The target is a tripartite tricarboxylate transporter family receptor from Burkholderiales, possibly one domain of it.

Target sequence: MKKTILGASLALASLGAAAETFPSQPMTLIVPYTAGGSSDALARALGKAIAKNTGASIVVENRPGGSTVIGAQALLGKPADGYTVMLTAASFVINPYLLNQLPYDSVKDFQPVAQLATNPHVLVVGPKVPAGDLKAFLAWAREQGDKATFSSFGNGSSGHLGFEMLKKQAGLAMMHVPYKGSAPATMAVLSGEVDATLGDVGVVAPHIQAGKLRALAVAGNARTPALPDVPTFAEAGLPGFESQTWMGLLTRACSA

Starting binder, 89 residues: SELEKLGKYGRKFKKKNPDKFDDYFEQFVELYFIIPDSKNPIEFIEIYIKILKEQKNNGELDDEDFKIFVDFFKDGNEKEVEKILKELQ

This is the structural model for those sequences.
Amino acid sequence: MKKTILGASLALASLGAAAETFPSQPMTLIVPYTAGGSSDALARALGKAIAKNTGASIVVENRPGGSTVIGAQALLGKPADGYTVMLTAASFVINPYLLNQLPYDSVKDFQPVAQLATNPHVLVVGPKVPAGDLKAFLAWAREQGDKATFSSFGNGSSGHLGFEMLKKQAGLAMMHVPYKGSAPATMAVLSGEVDATLGDVGVVAPHIQAGKLRALAVAGNARTPALPDVPTFAEAGLPGFESQTWMGLLTRACSA
Amino acid sequence: SELEKLGKYGRKFKKKNPDKFDDYFEQFVELYFIIPDSKNPIEFIEIYIKILKEQKNNGELDDEDFKIFVDFFKDGNEKEVEKILKELQ
Repeated sequence: MKKTILGASLALASLGAAAETFPSQPMTLIVPYTAGGSSDALARALGKAIAKNTGASIVVENRPGGSTVIGAQALLGKPADGYTVMLTAASFVINPYLLNQLPYDSVKDFQPVAQLATNPHVLVVGPKVPAGDLKAFLAWAREQGDKATFSSFGNGSSGHLGFEMLKKQAGLAMMHVPYKGSAPATMAVLSGEVDATLGDVGVVAPHIQAGKLRALAVAGNARTPALPDVPTFAEAGLPGFESQTWMGLLTRACSA
Repeated sequence: SELEKLGKYGRKFKKKNPDKFDDYFEQFVELYFIIPDSKNPIEFIEIYIKILKEQKNNGELDDEDFKIFVDFFKDGNEKEVEKILKELQ
């Protein structure tokens, strides 16, 4: 629950309360990353959910570059009226300390819209895995030992860490195969090159919805609205497991 | 001030390892924000230090970067991190 991307939250509903009939115009969601990555896919899923809950039309704009700086500048070029928001991650928070010169004030020029505490990962399995639920998967994986494989979107990534935690909690010995990004890690599962991954909802959801990947569990405290039929790990029999990314939403502050 | 130290180190890391900045430092920063808020922060720290040690042993991180990454998790967890390091040798 406390991390439902769209959960209880949040702040876009608060923006609606500030307008005459908010939202009464199309909204723009700036994604400061390249199209097709995990953040972009998640932003598009978030935009669909916001549109469903508010009736607003949501346009996703990718503005990559500069460790989110280019996207942040694009947001500042928009009216401070709540109709443009930007997806952000840890890099935005650290940029005042990482970059010598920012063309904006990260605190004064922006306003938080929603605090998405975490974005949980989803356990998905490939076509050769003979398991229809988490319990069957864990039993199968224990039998396979290090002959079963999992992908991640990078050695040392949050998905790698999350799967290693799953291995520890469930007594698995699955072999890690790192890839350069969420898309190739997901494609490896689709093709059967590896057996499983803990993927970002936005990257895996289209494939699950198309019936090409099987989702066994979501690693959050609540089901994700993008995949309402996929149980949490707790519902599926492994309470206390978590694996996630961090994200937030910003809008332009009305200070100038 | 932890963010200032992280930023200063990030600039140093990028200058030393421009090709690895996106893959290692940015992943580390994400986990630095995630792990303290987890239900099992010490267990995640242990797993991450094991991953970092493997990266060091494979030549993906040098000794200095390994120690610095681990040191960022020591604040508030000094005894637990030292125990983990002892168990890893």

Every structure and every outcome here is computed: a model's judgement of the interface, not an assay, decides whether a change counts as better or worse, so whether any of these designs really binds is unknown.

The first design combines G10->P + K39->D, and its template is the starting binder. G10 sits in the binder's helix 1 and only grazes the target's L98. K39 lies in the loop after helix 2, where it hydrogen-bonds to the target's N221, rests against E242, and also bonds to E242 through its own backbone. The pair is predicted to be strongly deleterious, so the template is unchanged. The model no longer settles on a reliable placement for either residue. Proline tends to disrupt a helix, and aspartate puts a negative charge where lysine faced the acidic E242; either could be to blame, and the pair doesn't say which.

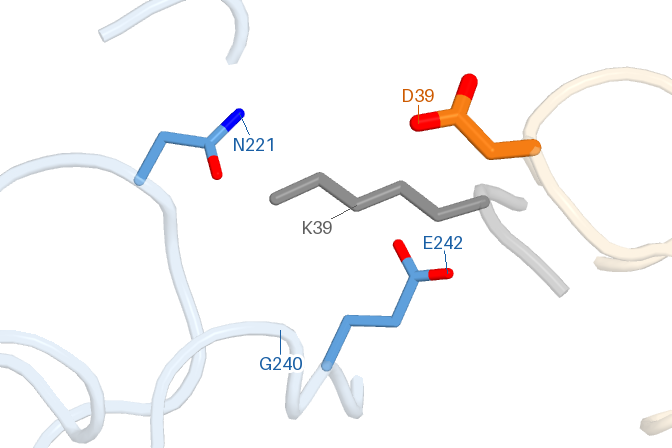
K39->D, with the variant laid onto the earlier design's pose: the old side chain is gray, the new one orange, and the target's N221, G240 and E242 are blue. Here and below, any dashes link polar atoms that lie close in one sampled model; the discussion ignores those that don't recur across predictions.

Next comes a single change, E30->H. E30 is in the binder's helix 2 and lies against the target's T245. Computed binding goes down by a large margin, and the template stays the starting binder. Again the predicted pose can't be trusted, so there are no new contacts to read. Histidine replaces a flexible, negatively charged side chain with an aromatic ring, and this spot probably tolerates that poorly.

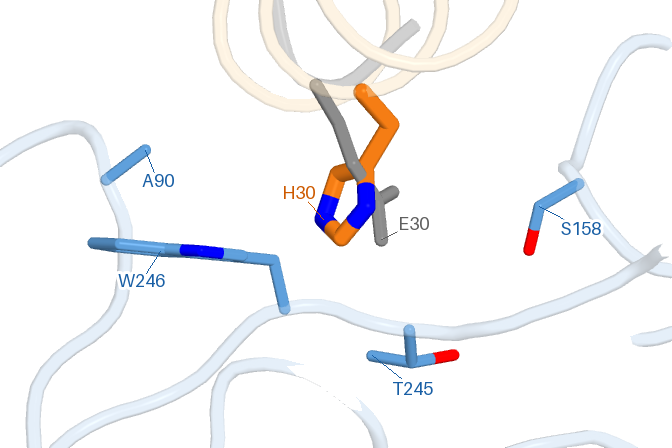
E30->H, shown with the target's A90, S158, T245 and W246.

The third design carries E26->D + F44->Y. E26, in helix 2, just brushes the target's S67. F44, in helix 3, packs its ring against L161, M165 and E242. Together the changes are predicted to be neutral, and the template is kept. D26 has no lasting contact with the target, as might be expected of a shorter acid. Y44 still covers L161 and M165, and its side chain now hydrogen-bonds to the backbone of E242, while the binder's K39 picks up a contact with G240. A new hydrogen bond, then, doesn't guarantee a better prediction.

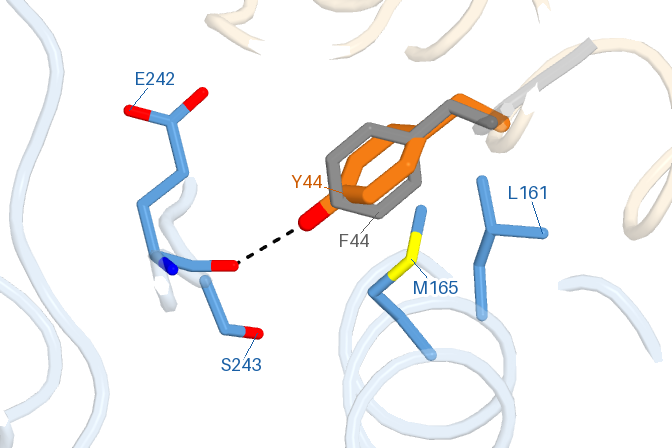
F44->Y, shown with the target's L161, M165, E242 and S243.

Y48->T + E60->P follows. Y48, in helix 3, lightly touches the target's G156 and L161. E60, in the loop beyond that helix, hydrogen-bonds to N155. This design ranks far lower than the template, which remains the starting binder, and the model has no dependable pose for it. Threonine is much smaller than tyrosine, and proline cannot replace glutamate's hydrogen bond to N155. Both losses are plausible causes, but the design doesn't separate them.

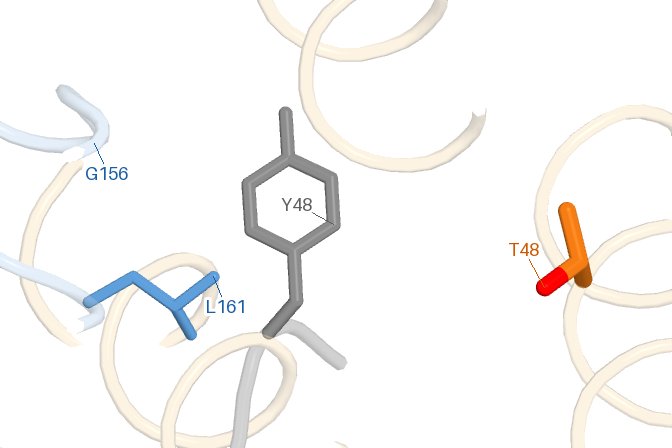
Y48->T, with the variant laid onto the earlier design's pose, near the target's G156 and L161.

The next design makes the changes L31->N + Q55->M. L31, in helix 2, packs on the target's S158 and L161. Q55, in helix 3, hydrogen-bonds to the backbone of N155. The pair is predicted to be beneficial, and both changes are carried into a new template. N31 hydrogen-bonds to the backbone of G156 while still touching L161, and M55 now packs on N155. The whole pose shifts as well: the binder's Q27 gains hydrogen bonds to the backbone of N155, G156 and S157, while K39 loses its bonds to N221 and E242, and F33 its contact with V93. A likely reason is that polar side chains suit the exposed backbone of the target's 155-157 loop, though the two changes can't yet be told apart.

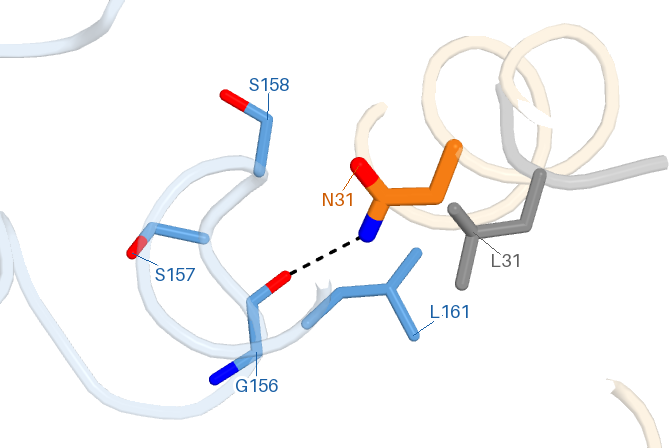
L31->N, shown with the target's G156, S157, S158 and L161.

On this template, E26->K + E60->K turns two acids into bases. E26 now rests against the target's S67, and E60 both hydrogen-bonds to N155 and packs on it. Computed binding drops sharply, and the template holds. Neither lysine has a pose the model can stand behind. Reversing two charges at once is a drastic change, and the likely cause lies there, but the contacts can't show which reversal matters more.

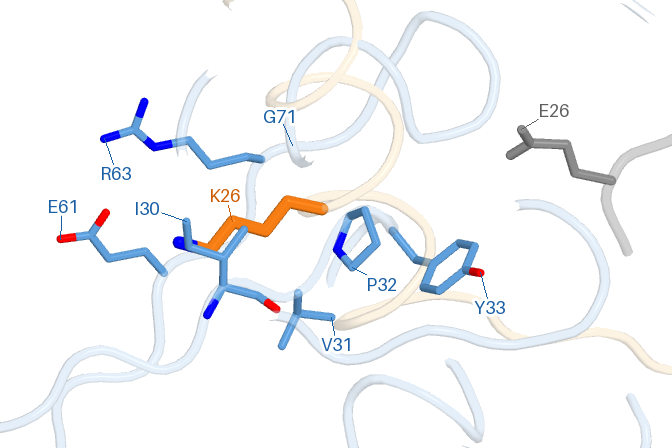
E26->K, with the variant laid onto the earlier design's pose, shown with target residues including E61, R63 and G71.

V29->I + F44->Y brings the tyrosine back in new company. V29, in helix 2, packs on the target's A90 and I94, and F44 now touches only L161. This time the design ranks higher than its template, and both changes are kept. Y44 reaches L161 and M165 and hydrogen-bonds to the backbone of E242. I29 makes only light contact with A90 and I94. The pose shifts again: I47 gains L161, E43 gains M165, and K39 recovers its backbone bond to E242, but Q27 gives up its three hydrogen bonds. Tyrosine offers both a ring and a hydroxyl, which may suit a spot between greasy residues and open backbone. Since F44->Y was neutral in its earlier pairing, the gain can't be credited to it alone.

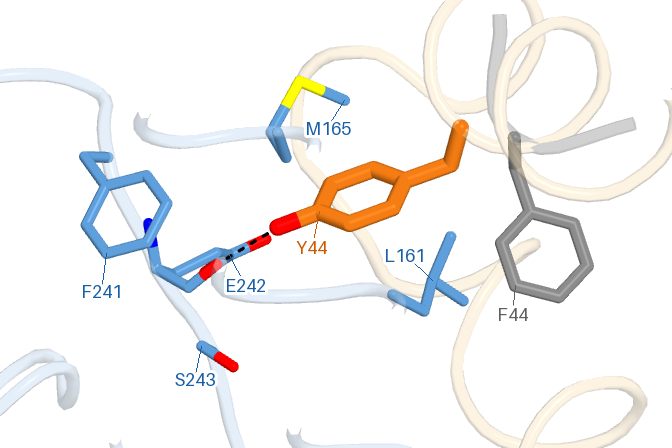
F44->Y, shown with the target's L161, M165, F241, E242 and S243.

The change P36->M falls near the end of helix 2, at a residue with no lasting contact with the target. It is predicted to be beneficial, and M36 joins the template. The new methionine doesn't touch the target either. Elsewhere, Q27 regains its hydrogen bond to the backbone of N155 and I29 packs on A90, while K39 loses its backbone bond to E242. Because the residue itself makes no contact, the effect must be indirect; methionine suits a helix better than proline does, which may help the binder hold its shape.

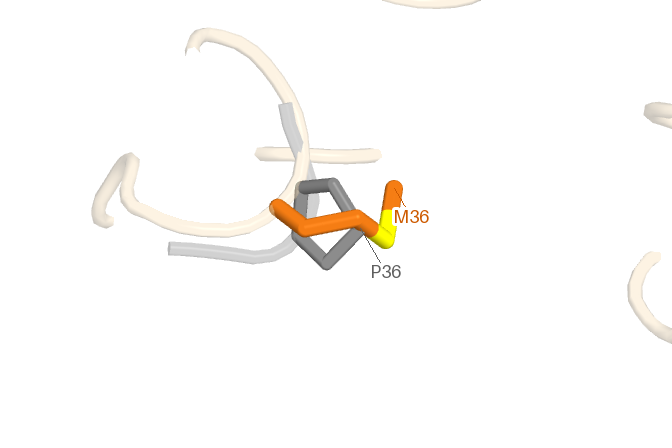
P36->M, a position with no target residue close enough to be drawn.

E30->K + I47->Y comes next. E30 still packs on the target's T245, and I47, in helix 3, packs on L161, E164, M165 and K168. The design is predicted to be deleterious, so the template stands. K30 keeps its contact with T245, but Y47 touches only M165 and K168. Q27 exchanges its bond to N155 for one to the backbone of S158 and leaves G156, and I29 loses A90. Tyrosine is perhaps too bulky for the place isoleucine fills, although the reversed charge at position 30 may also contribute.

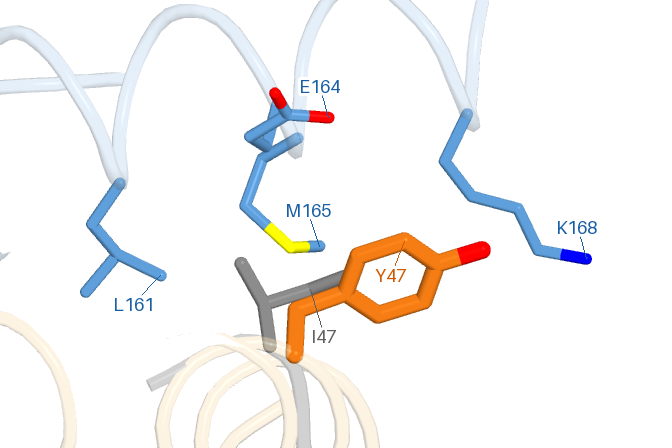
I47->Y, shown with the target's L161, E164, M165 and K168.

N31->L restores the starting binder's leucine while leaving everything else in the template alone. N31 hydrogen-bonds to the backbone of G156 and packs on L161. Computed binding goes down, and N31 is retained. L31 packs on S158 and L161, and Q27 gains a bond to the backbone of S157, but the link from position 31 to G156 is gone. Leucine cannot make a side-chain hydrogen bond, which probably explains the drop. This single change also shows that asparagine is itself favored here, at least in the present template.

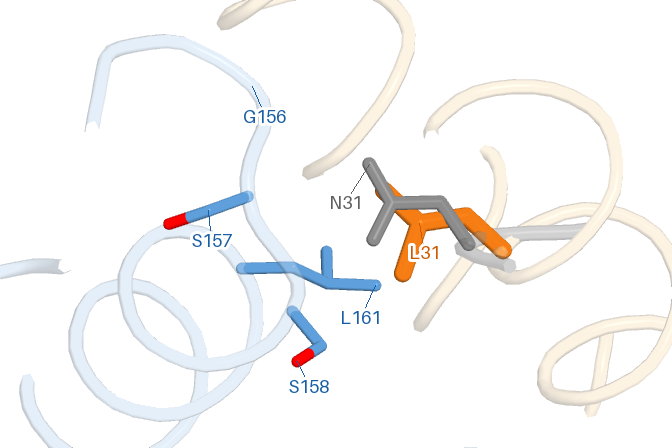
N31->L, shown with the target's G156, S157, S158 and L161.

In the design with D37->E + E43->Q, D37 sits at the end of helix 2 and lightly touches the target's E242, while E43, in helix 3, packs on M165 and K168. The prediction is neutral, and the template doesn't change. E37 grazes E242 and W246, and Q43 keeps M165 but loses K168. Glutamate at 37 preserves the charge, and glutamine at 43 is close to glutamate in size, so little may be disturbed.

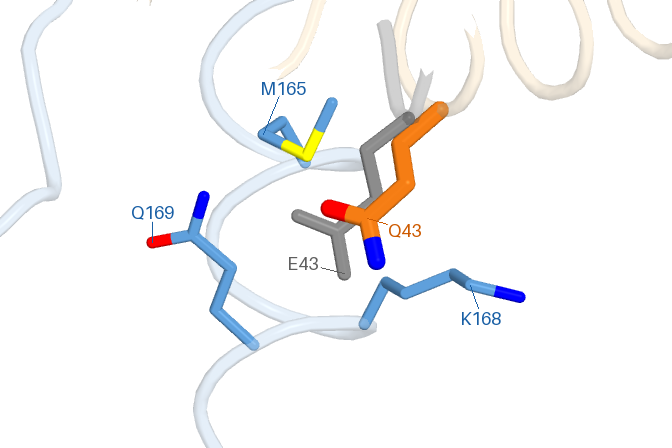
E43->Q, shown with the target's M165, K168 and Q169.

N31->Q tests the amide one carbon longer. As before, N31 bonds to the backbone of G156 and packs on L161. The change is predicted to be severely deleterious, and asparagine stays. Q31 packs on S158 alone, with both former contacts gone. Having an amide is evidently not enough; the extra length probably carries it away from G156.

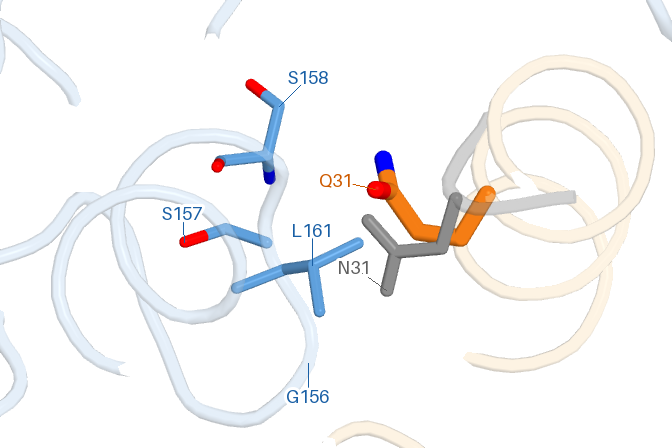
N31->Q, shown with the target's G156, S157, S158 and L161.

Q27->I changes another helix 2 residue facing the same loop. Q27 hydrogen-bonds to the backbone of the target's N155 and packs on G156 and S157. The design ranks lower than the template, which keeps its glutamine. I27 merely skims G156 and S157, and the binder's L3 loses its contact with V93. Isoleucine has no polar group in its side chain to replace the lost hydrogen bond, the likeliest reason for the decline.

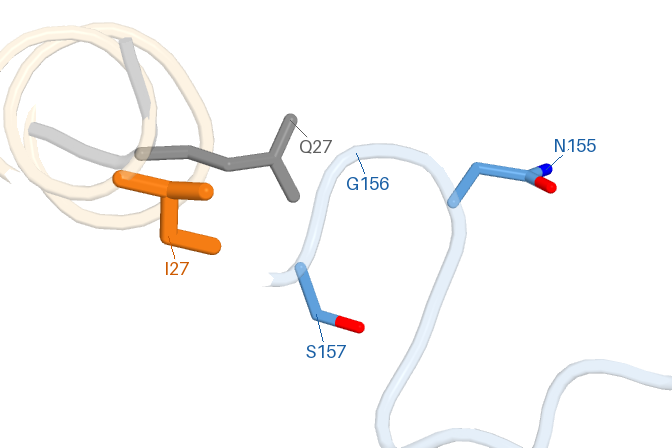
Q27->I, shown with the target's N155, G156 and S157.

With L3->M, attention moves to helix 1, where L3 packs on the target's V93 and Y97. The change is predicted to be neutral, so the template is left as it was. M3 covers V93 and Y97 and adds I94. Both side chains are greasy and similar in size, which fits the lack of effect.

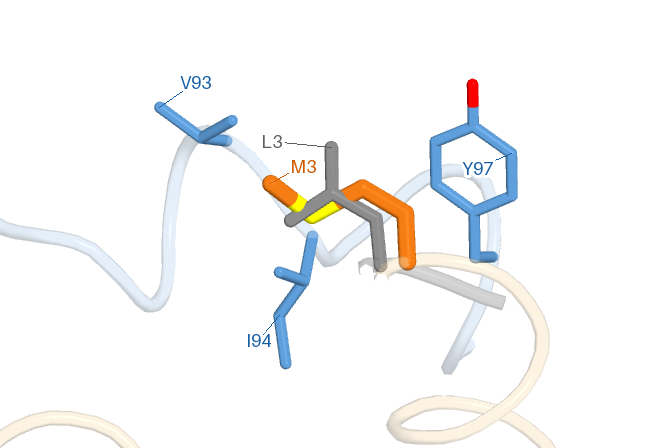
L3->M, shown with the target's V93, I94 and Y97.

R11->I + Y44->V removes two polar side chains. R11, in helix 1, hydrogen-bonds to the backbone of the target's Y97 and packs on L98; Y44 packs on L161 and M165 and bonds to the backbone of E242. Computed binding barely moves, and the template remains. I11 only brushes Y97 and L98, while V44 keeps L161 and M165 without the bond to E242. E46 also loses its salt bridge with K168, yet I34 gains L161 and M165. That new greasy contact may offset the losses, but the contacts alone don't settle it.

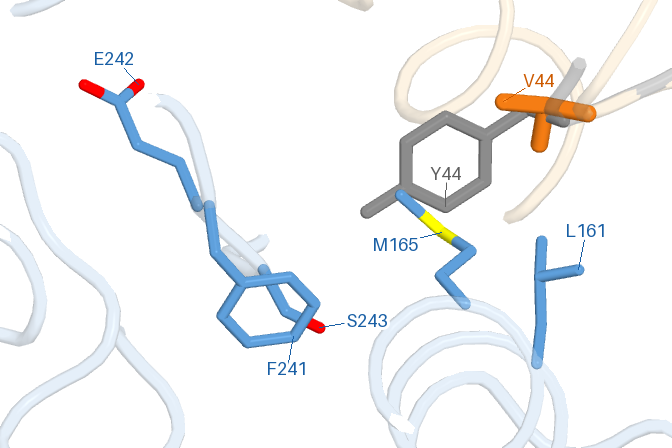
Y44->V, shown with the target's L161, M165, F241, E242 and S243.

The last design pairs Q27->I + E60->F. Q27 holds the backbone of N155 and packs on G156 and S157, while E60 hydrogen-bonds to N155 and packs on it. The pair is predicted to be strongly deleterious, and neither change is kept. I27 packs only on G156, and F60 scarcely meets N155. Both hydrogen bonds to N155 are lost, and neither greasy replacement can restore them. Q27->I alone did less harm, which hints that E60->F adds to the damage.

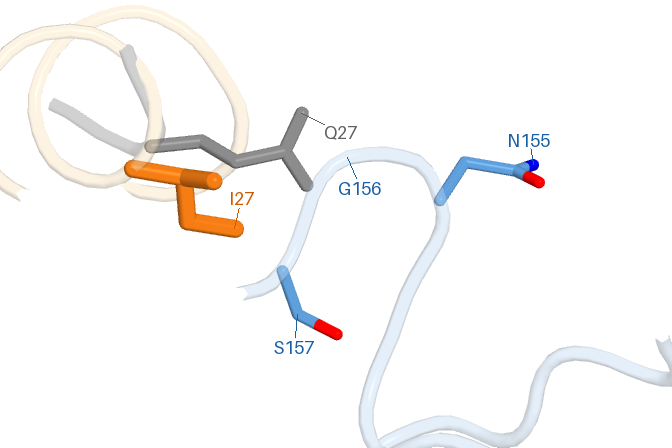
Q27->I, shown with the target's N155, G156 and S157.

The best design is therefore the template carrying V29->I, L31->N, P36->M, F44->Y and Q55->M, and it is predicted to rank far higher than the starting binder.

Final binder: SELEKLGKYGRKFKKKNPDKFDDYFEQFIENYFIIMDSKNPIEYIEIYIKILKEMKNNGELDDEDFKIFVDFFKDGNEKEVEKILKELQ

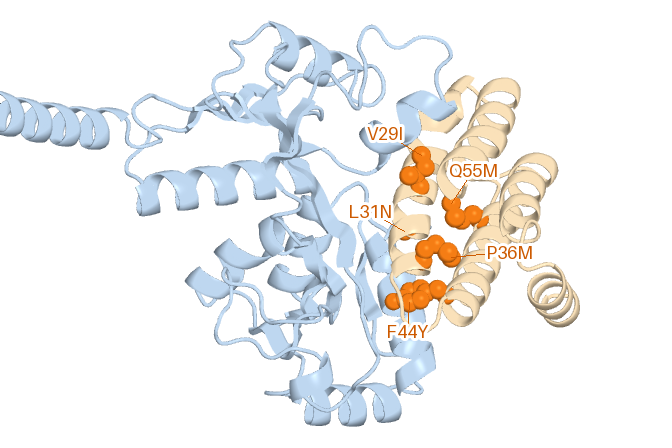
The whole final complex, with the target pale blue, the binder pale orange, and the side chains that differ from the start shown as orange spheres.

What does this target want from a binder? The predictions point most clearly to its 155-157 loop, whose backbone favors well-sized polar partners. Position 31 wants asparagine: leucine loses the bond to G156, and glutamine does worse still. Position 27 wants glutamine rather than isoleucine. Position 60 is best left as glutamate, since proline, lysine and phenylalanine all appeared in poorly ranked designs, though always beside another change.

The greasy side chains of helix 1 and helix 3 cover the target's V93-L98 and L161-M165 stretches. Leucine or methionine serves at position 3, and isoleucine looks safer than tyrosine at 47. Position 44 needs something that covers L161 and M165; tyrosine is in the best design, but its bond to E242 does not look essential. Methionine at 55 and isoleucine at 29 arrived with other changes, so their own worth is unproven.

At position 30, keep glutamate: histidine is clearly disfavored, and lysine is doubtful. Avoid reversing the charges at 26 and 60 together, and be wary of proline within helix 1 or an acid at 39, which failed as a pair. Finally, look beyond the contacts: the predictions favor methionine over proline at position 36, although that residue never touches the target.